# Shaping a nanobody against a family 25 glycosyltransferase

The target is a glycosyltransferase family 25 protein from Paraburkholderia: MRAFIISLKDSQCESNKEIASILEQGRFEANFIDAVYGPGLSAKEYFVAVRKYFNAGNSLVTPSELGCALSHKKAYEAFLRTGDSHALILEDDVILEANACEKIQRIMGQFGNFEGYLHLGGIEGLLESFGRVGGTICCEVPPVFKVNRSDLRYLYRTVGYVISSAFAKKIVNLMDQDMFVIDDFSHIRQSVQIGEFYFANIVKHPVDPRASSIQSERDLKGSRRASSKLAARIYRKLAMRIEREIDIALRSREKIINQLRAIDAGSLPLE

The starting binder is a nanobody: QVQLQESGGGLVQAGGSLRLSCAASGNIFAFISIGWYRQAPGKEREFVAAIWSSGDTDYADSVKGRFTISRDNAKNTVYLQMNSLKPEDTAVYYCASYSGDYWGQGTQVTVSS

Computed backbone of the complex, before any changes:
């Protein structure tokens, strides 16, 4: 299976050489994708790309968020040119532990005919949001969960995932119509009706908040949403509070984080 | 919505040249990958050439070295320069988005022997 590594850095830099070495030892063909530097886009390119998503009442896409989305689009197009059924997509700040590739290969051996998006983790520093993500286990060794569709709004990051070709093609088609924040999985789900979202806790992400240029722009922006009609904003906030209270009262043991903690406590060994 | 329109087709003698144009209307053309396809009478539509949003190009083996695809993002246009034309190149030529959701109307290319 091919892996596509999105990087602004030279593929020959030490961190990228390390990622490539780990992937090749794990029987992945490593392919580097030159990332789009979003802040380097012209104002015309930026405004044209983001205006439709913003006018629909969503948050303003930052320059770095646009660059990230375009970079993932480049990776999808490179993947689709191969004719392969699935690809591993990585950002260059991924942390691959020694057994990560073996775990991914084991998942693909047991579950490799899946249609959709397999999120591989990297949720460090996001425990408040990720703690609200529920799912149903569908593979046990290593654990893979089907993510509850209503909880996709709490799932973030694109540091590592496996994607099917049909799902990637649908995302490219959606991007040809309107650019969006690439980890807005709820937005993707609303428009792409094939496949499912899955989660496995395989890869890591740096915990330093300053390690991500996307997070720095989001912090300066002060909000995930730039504007919306006042009534729509109030409705969304109320709906989120109601869903949080229901989640706390009724669904705590369905949360993926709690299921993973039970596995780590020795309920099931992780191989 | 992206809309695509071909032009530049016509009748040409073998060994001649034509330049096809694919004009796009849409707000994000620079980020869209565009391909040329052709269909001869009684045959299935076949891939000819593609230019990706990255700027990378791909060609069918039958046209490599004779055809050149390019894009002008300022004009929202993709070009197919066709040189050393052969009777076997006779077809209706279509431009399309890579996703396959947006197609032009087609332009006839006829290469006489």
């Amino acid at each position: 299976m091919r892996a596509f590594i999105i990087s602004l850095k030279d593929s020959q830099c030490e961190s990228n050489k390390e990622i490539a070495s780990i992937l090749e030892q794990g029987r992945f063909e490593a392919n580097f994708i030159d990332a789009v530097y979003g802040p380097g886009l012209s104002a015309k390119e930026y405004f044209v790309a983001v205006r439709k998503y913003f006018n629909a009442g969503n948050s303003l896409v930052t320059p770095s968020e646009l660059g990230c989305a375009l970079s993932h689009k480049k990776a999808y197009e490179a993947f689709l040119r191969t004719g392969d059924s699935h690809a591993l997509i990585l950002e260059d700040d991924v942390i691959l532990e020694a057994n990560a590739c073996e775990k991914i290969q084991r998942i693909m051996g047991q579950f490799g005919n899946f249609e959709g998006y397999l999120h591989l983790g990297g949720i460090e520093g996001l425990l408040e949001s990720f703690g609200r993500v529920g799912g149903t286990i569908c593979c046990e060794v290593p654990p893979v969960f089907k993510v509850n569709r209503s909880d996709l709004r709490y799932l973030y990051r694109t540091v590592g995932y496996v994607i099917s070709s049909a799902f990637a093609k649908k995302i490219v088609n959606l991007m040809d119509q309107d650019m969006f924040v690439i980890d807005d999985f709820s937005h993707i789900r609303q428009s792409v009706q094939i496949g499912e979202f899955y989660f496995a806790n395989i890869v890591k992400h740096p915990v330093d908040p300053r390690a991500s240029s996307i997070q720095s722009e989001r912090d300066l922006k002060g909000s995930r949403r730039a504007s919306s009609k006042l009534a729509a904003r109030i409705y969304r906030k109320l709906a989120m509070r109601i869903e949080r209270e229901i989640d706390i009262a009724l669904r705590s043991r369905e949360k993926i984080i709690n299921q993973l903690r039970a596995i780590d406590a020795g309920s099931l060994p992780l191989e | 919505q992206v809309q695509l329109q071909e032009s530049g087709g016509g009748l040409v003698q073998a060994g001649g040249s034509l330049r096809l144009s694919c004009a796009a209307s849409g707000n994000i053309f620079a980020f869209i990958s565009i391909g040329w396809y052709r269909q001869a009478p009684g045959k299935e539509r076949e891939f000819v050439a593609a230019i990706w949003s990255s700027g990378d190009t791909d060609y069918a083996d039958s046209v490599k070295g004779r055809f050149t695809i390019s894009r002008d993002n300022a004009k929202n246009t993709v070009y197919l320069q066709m040189n050393s034309l052969k009777p076997e190149d006779t077809a209706v030529y279509y431009c399309a988005s890579y996703s396959g959701d947006y197609w032009g109307q087609g332009t006839q290319v006829t290469v006489s022997s």

Numbering is sequential along each chain, with no antibody scheme. The site is mostly helical. The binder's CDR1 loop lies against target L41, A49, L70 and K73 and reaches E77, CDR2 meets target E77 and R81, and CDR3 meets target L80, N173 and Q177.

All structures and effects on binding come from computational prediction, not measurement. Each trial makes substitutions in the parent, meaning the best design so far, and is compared with it.

## The three loops, from L41 to R81 and N173

Trial 1 substitutes F to W at position 31 and S to G at position 33. Binder F31 packs against target L41 and L70 and makes a backbone hydrogen bond to K73, while binder S33 hydrogen-bonds to target E77. This pair is predicted to disfavor binding, and the parent stays. The variant has no reliable pose. Tryptophan may be too bulky, and glycine has no hydroxyl for E77, but the two effects cannot be separated.

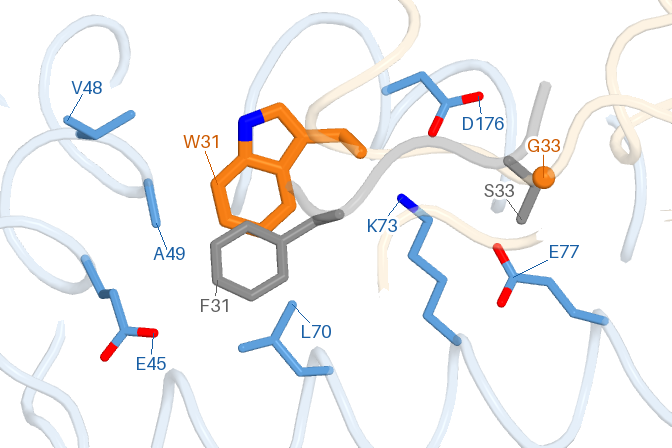
Binder F31W and S33G appear near target L70, K73 and E77, with old side chains gray, new ones orange and target residues blue. These views use one predicted model apiece and draw its polar contacts as dashes; the description keeps to bonds found in a majority of the models.

Trial 2 substitutes D to T at position 56, where the aspartate forms a salt bridge with target R81. Checked in silico, this looks like a downgrade, and it is dropped. The complex cannot be placed with confidence. Neutral threonine cannot supply the charge that pairs with arginine, which suggests that this bridge helps anchor CDR2.

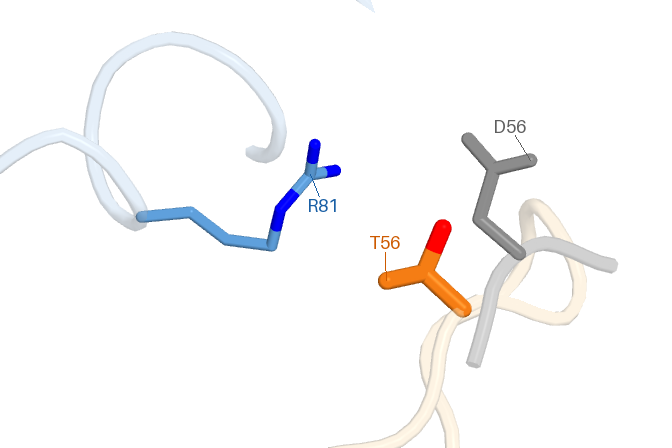
Binder D56T is shown with target R81.

Trial 3 substitutes D to T at position 58 and S to H at position 99. Binder D58 also bridges to target R81, and binder S99 packs against and hydrogen-bonds to target N173. The pair probably leaves the binder holding less tightly in the model, so neither is kept. Again the pose is uncertain. The missing charge, the larger histidine or both could be responsible.

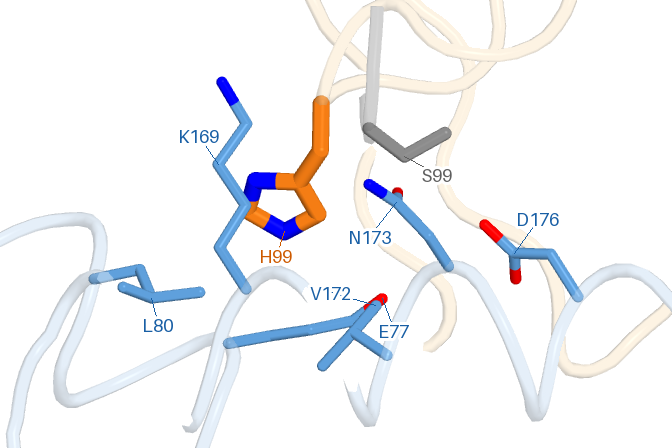
Binder S99H is shown near target K169, V172, N173 and D176.

## CDR1 and CDR3 at E45 and the N173 helix

Trial 4 substitutes I to L at position 28 and D to V at position 101. Binder I28 rests on target A49, and binder D101 contacts target N173 through packing and a hydrogen bond. For the complex, this is a predicted affinity-enhancing change, and the variant becomes the parent.

Binder L28 still meets target A49, while binder V101 packs against target N173 and Q177. Binder N27 gains contact with target V48 and a hydrogen bond to the E45 backbone. Binder Y102 bonds to the backbone of target D176, and binder S99 loses its bond to target N173. Removing an acid near D176 may help, though neither substitution is isolated.

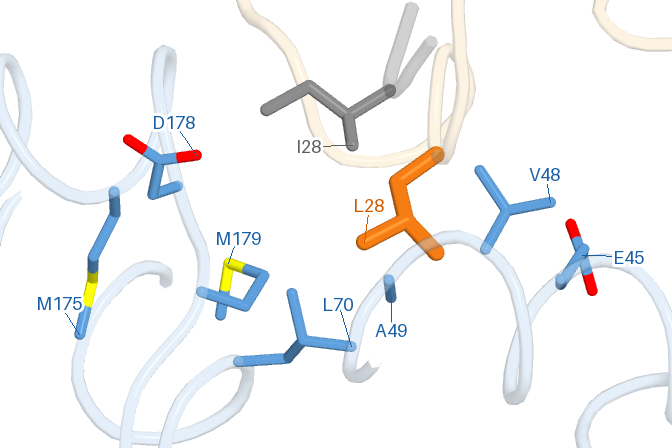
Binder I28L is shown near target E45, V48, A49 and L70.

Trial 5 substitutes A to R at position 30, where alanine has no lasting contact with the target. The variant's predicted binding outperforms the parent's, and it is carried forward. Binder R30 forms a salt bridge with target E45. The likely reason is that a long, positive side chain reaches an acid that alanine cannot.

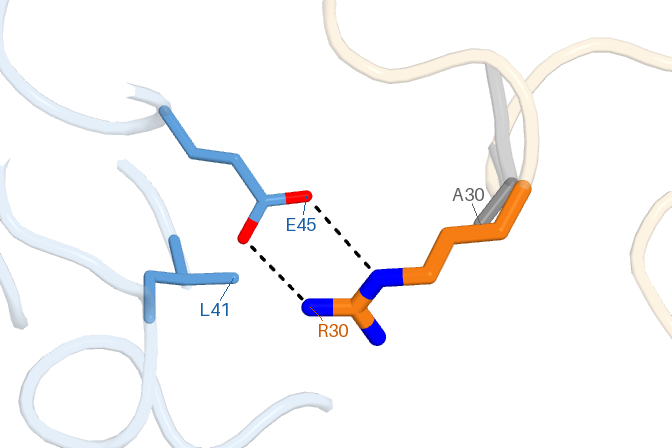
Binder A30R is shown with target L41 and E45.

Trial 6 substitutes V to T at position 101, where valine lies against target N173 and Q177. This is predicted to have a neutral influence on binding, so valine stays. Binder T101 keeps the packing on target Q177 and hydrogen-bonds to N173. The two side chains are similar in shape, and the new bond may simply offset the packing it replaces.

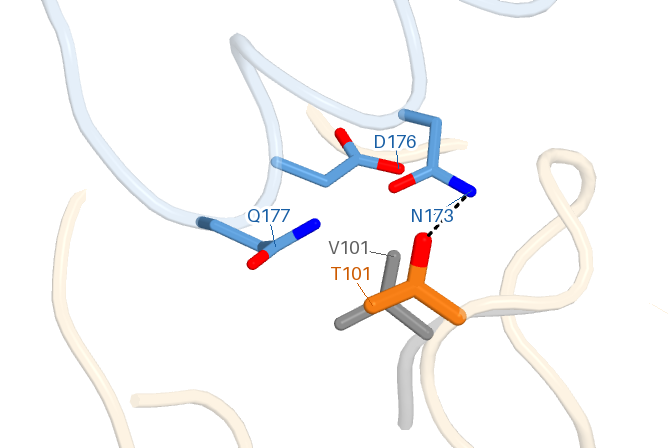
Binder V101T is shown with target N173, D176 and Q177.

Trial 7 substitutes N to I at position 27 and S to L at position 97. Binder N27 packs against target E45 and V48 and bonds to the E45 backbone, while binder S97 only grazes target D176. Checked in silico, the pair looks like an upgrade, and it becomes the parent.

Binder L97 now packs against target D176, whereas binder I27 just brushes target V48 and D176. Binder S99 gains a backbone hydrogen bond to target N173, while binder L28 loses its packing on target A49 and binder Y102 on target D176. A closer fit along this helix may outweigh the losses, but the credit belongs to the pair.

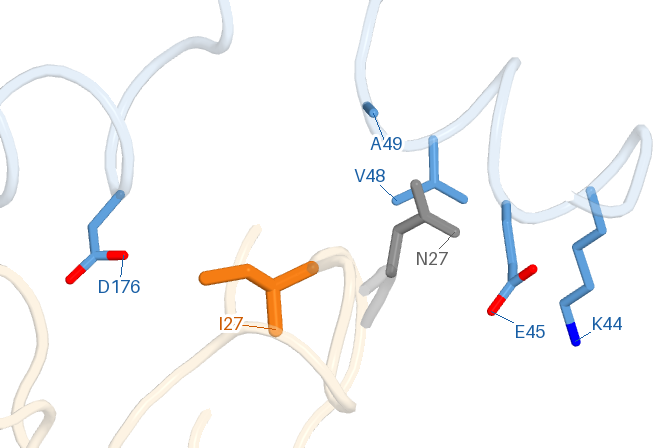
Binder N27I is shown near target E45, V48 and D176.

## The K169 flank and the surface around L70

Trial 8 substitutes R to E at position 30 and Y to D at position 98. Binder R30 bridges to target E45, and binder Y98 now lies against target K169. The pair probably leaves the binder holding far less tightly in the model, and it is discarded. No dependable pose emerges. Repulsion between binder E30 and target E45 is plausible, although the new aspartate may also contribute.

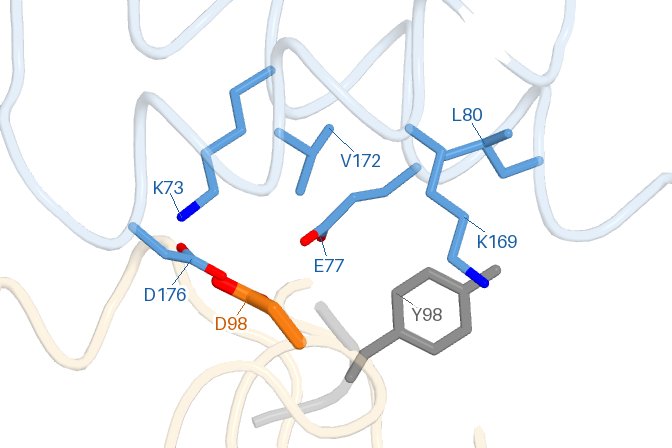
Binder Y98D, laid onto the parent's pose, is shown near target E77, L80 and K169.

Trial 9 substitutes S to R at position 99 and V to Y at position 101. Binder S99 packs against target V172 and N173, with hydrogen bonds to N173 and D176. Binder V101 contacts target N173 and Q177. For the complex, this is a strongly affinity-reducing change by prediction, and the parent stays.

Binder R99 loses the serine's bonds and presses its positive charge toward target K169, which binder Y98 no longer packs against. Binder Y101 keeps only target N173, as binder Y102 takes up Q177. Both charge repulsion and added bulk are possible causes.

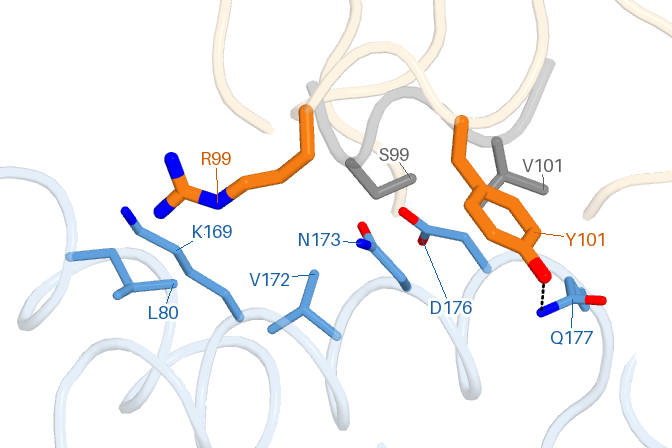
Binder S99R and V101Y are shown with target K169, V172, N173, D176 and Q177.

Trial 10 substitutes L to F at position 28 and V to T at position 101. Binder L28 now sits against target E45 and L70, and binder V101 against target N173 and Q177. The variant's predicted binding falls far below the parent's, so it is dropped.

Binder F28 adds contacts with target L41 and A49, and binder T101 behaves as in trial 6. Since threonine is neutral in that earlier parent, suspicion falls on phenylalanine. Its ring may fit poorly despite touching more residues.

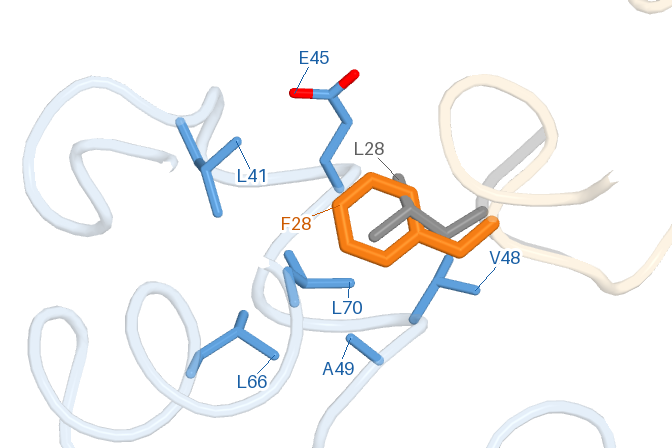
Binder L28F is shown among target L41, E45, A49 and L70.

Trial 11 combines L to F at position 28 with W to Y at position 52. Binder L28 contacts target E45 and L70, and binder W52 spans target E77 and R81. The pair is predicted to disfavor binding strongly and is not kept.

Binder F28 meets target L41, E45 and A49 but leaves L70, and binder Y52 retains only target R81. Hydrogen bonds from binder S53 to target E77 and from the binder T57 backbone to target R81 disappear, as does binder Y98's packing on target K169. Phenylalanine is again suspect, though the smaller ring at position 52 may also loosen CDR2.

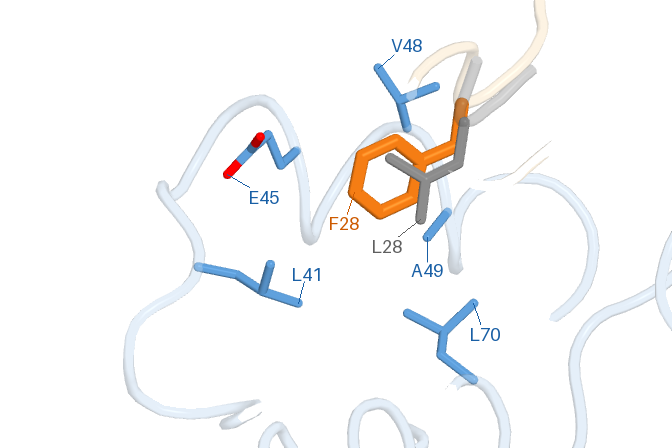
Binder L28F is shown with target L41, E45, V48, A49 and L70.

## The R51 edge and the K73 and N173 helices

Trial 12 substitutes G to D at position 26, where glycine lightly touches target V48 and R51. Checked in silico, this looks like a wash, and glycine stays. Binder D26 only skims target V48, and binder T57 loses its backbone bond to target R81. The acid finds no charged partner in this pose, which may explain the lack of gain.

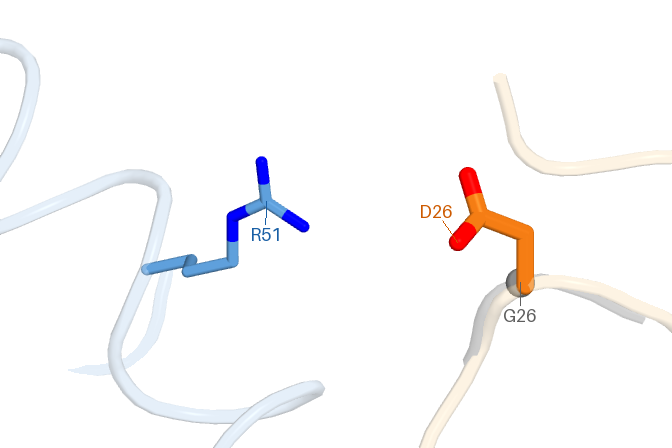
Binder G26D is shown with target R51.

Trial 13 substitutes I to Q at position 32 and Y to R at position 102. Binder I32 grazes target K73 and D176, and binder Y102 grazes target D176 and Q177. The pair probably leaves the binder holding less tightly in the model, so the parent stays.

Binder Q32 hydrogen-bonds to target K73, while binder R102 finds no stable partner. Binder S99 gains packing on target D176 but loses its backbone bond to N173. The binder's T57 bond and Y98 packing also go. The new contacts apparently cannot make up for a disturbed CDR3.

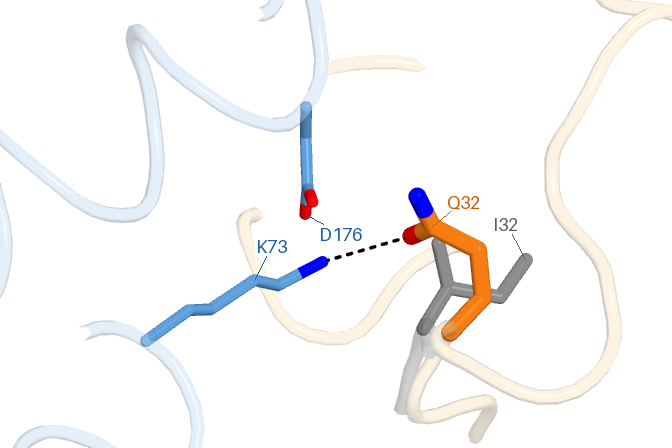
Binder I32Q is shown with target K73 and D176.

Trial 14 substitutes S to N at position 33 and V to I at position 101. Binder S33 bonds to target E77, and binder V101 packs against target N173 and Q177. For the complex, this is a predicted affinity-reducing change, and a large one, so neither is kept.

Binder N33 keeps the bond and adds packing on target E77, while binder I101 retains only target Q177. Binder S99 leaves target V172, and the T57 bond and Y98 packing vanish again. Both replacements are larger and may crowd the interface, but these contacts hardly explain so large a drop.

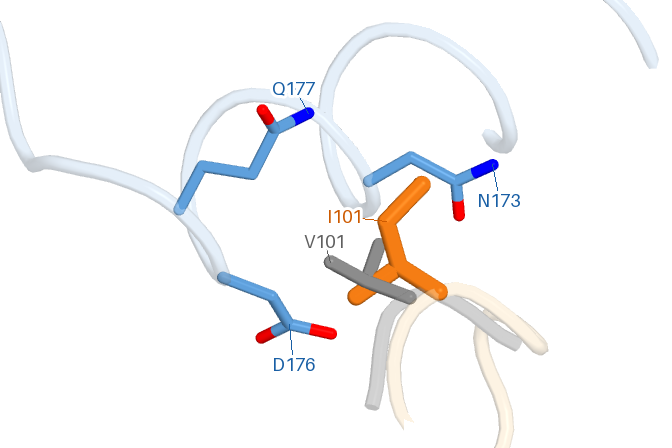
Binder V101I is shown with target N173, D176 and Q177.

Trial 15 combines G to D at position 26 with Y to L at position 98. Binder G26 grazes target V48 and R51, and binder Y98 rests on target K169. The variant's predicted binding outperforms the parent's, and it becomes the new parent.

Binder D26 now forms a salt bridge with target R51, while binder L98 makes no sustained target contact. Because D26 alone is neutral in the same parent, the gain seems to need L98, alone or in combination. Removing the tyrosine may let the binder settle so that the bridge can form.

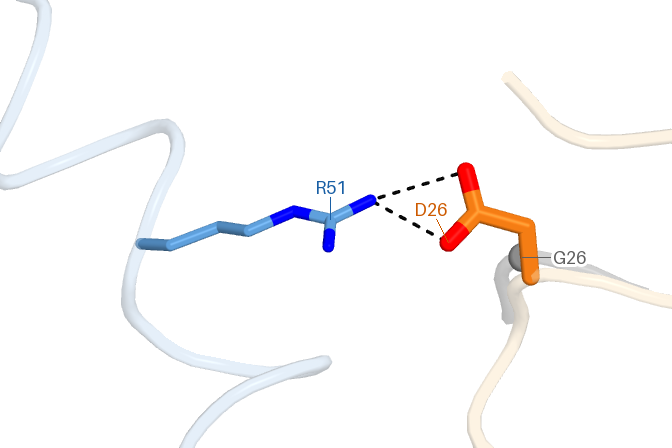
Binder G26D is shown beside target R51.

Trial 16 substitutes S to Y at position 53 and S to M at position 99. Binder S53 bonds to target E77, and binder S99 contacts target V172, N173 and D176. The pair is predicted to disfavor binding, and the parent stays.

Binder Y53 packs against target L70, K73 and K74, bonds to the L70 backbone, and uses its own backbone to bond to E77. Binder M99 packs against target L80, K169 and V172 but loses the serine's hydrogen bonds, and binder V101 leaves target Q177. The extra packing seems a poor exchange for two small polar side chains.

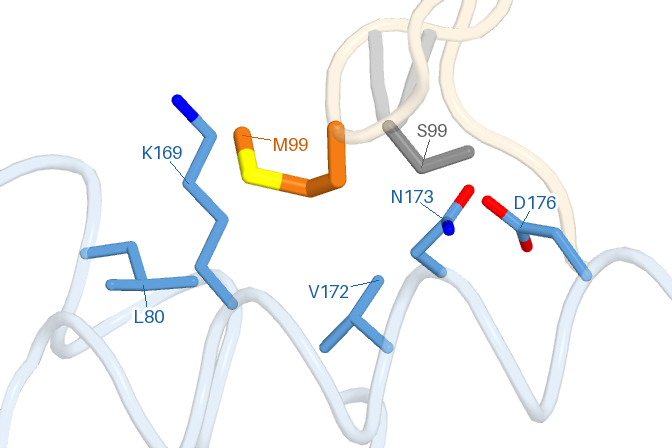
Binder S99M is shown with target L80, K169, V172, N173 and D176.

## The whole interface

The best design comes from trial 15 and carries G26D, N27I, I28L, A30R, S97L, Y98L and D101V. It is predicted to bind far better than the start, with a confidently modelled interface.

Its sequence is: QVQLQESGGGLVQAGGSLRLSCAASDILFRFISIGWYRQAPGKEREFVAAIWSSGDTDYADSVKGRFTISRDNAKNTVYLQMNSLKPEDTAVYYCALLSGVYWGQGTQVTVSS

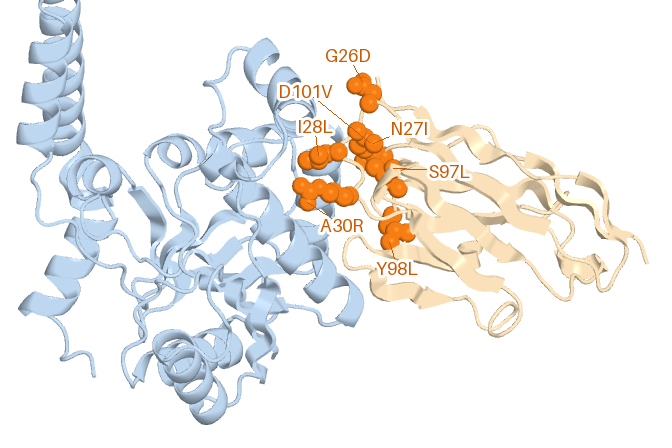
The final complex shows the target in pale blue and the binder in pale orange, with side chains that differ from the start as orange spheres.

The predictions favor complementary charges: arginine at binder position 30 for target E45, and aspartates at 56 and 58 for target R81. Aspartate at 26 pairs with target R51 when accompanied by leucine at 98. Binder L28 and F31 cover the target surface around L70, binder W52 spans target E77 and R81, and serines at 33 and 53 bond to target E77. Along the target's N173 helix, the favored binder has leucine at 97, serine at 99 and a compact, uncharged residue at 101, either valine or threonine.

The predictions argue against removing the acids facing target R81, placing like charges near target E45 or K169, and enlarging binder positions 28, 31, 53, 99 or 101. Most of these cautions come from paired substitutions, so individual blame remains uncertain.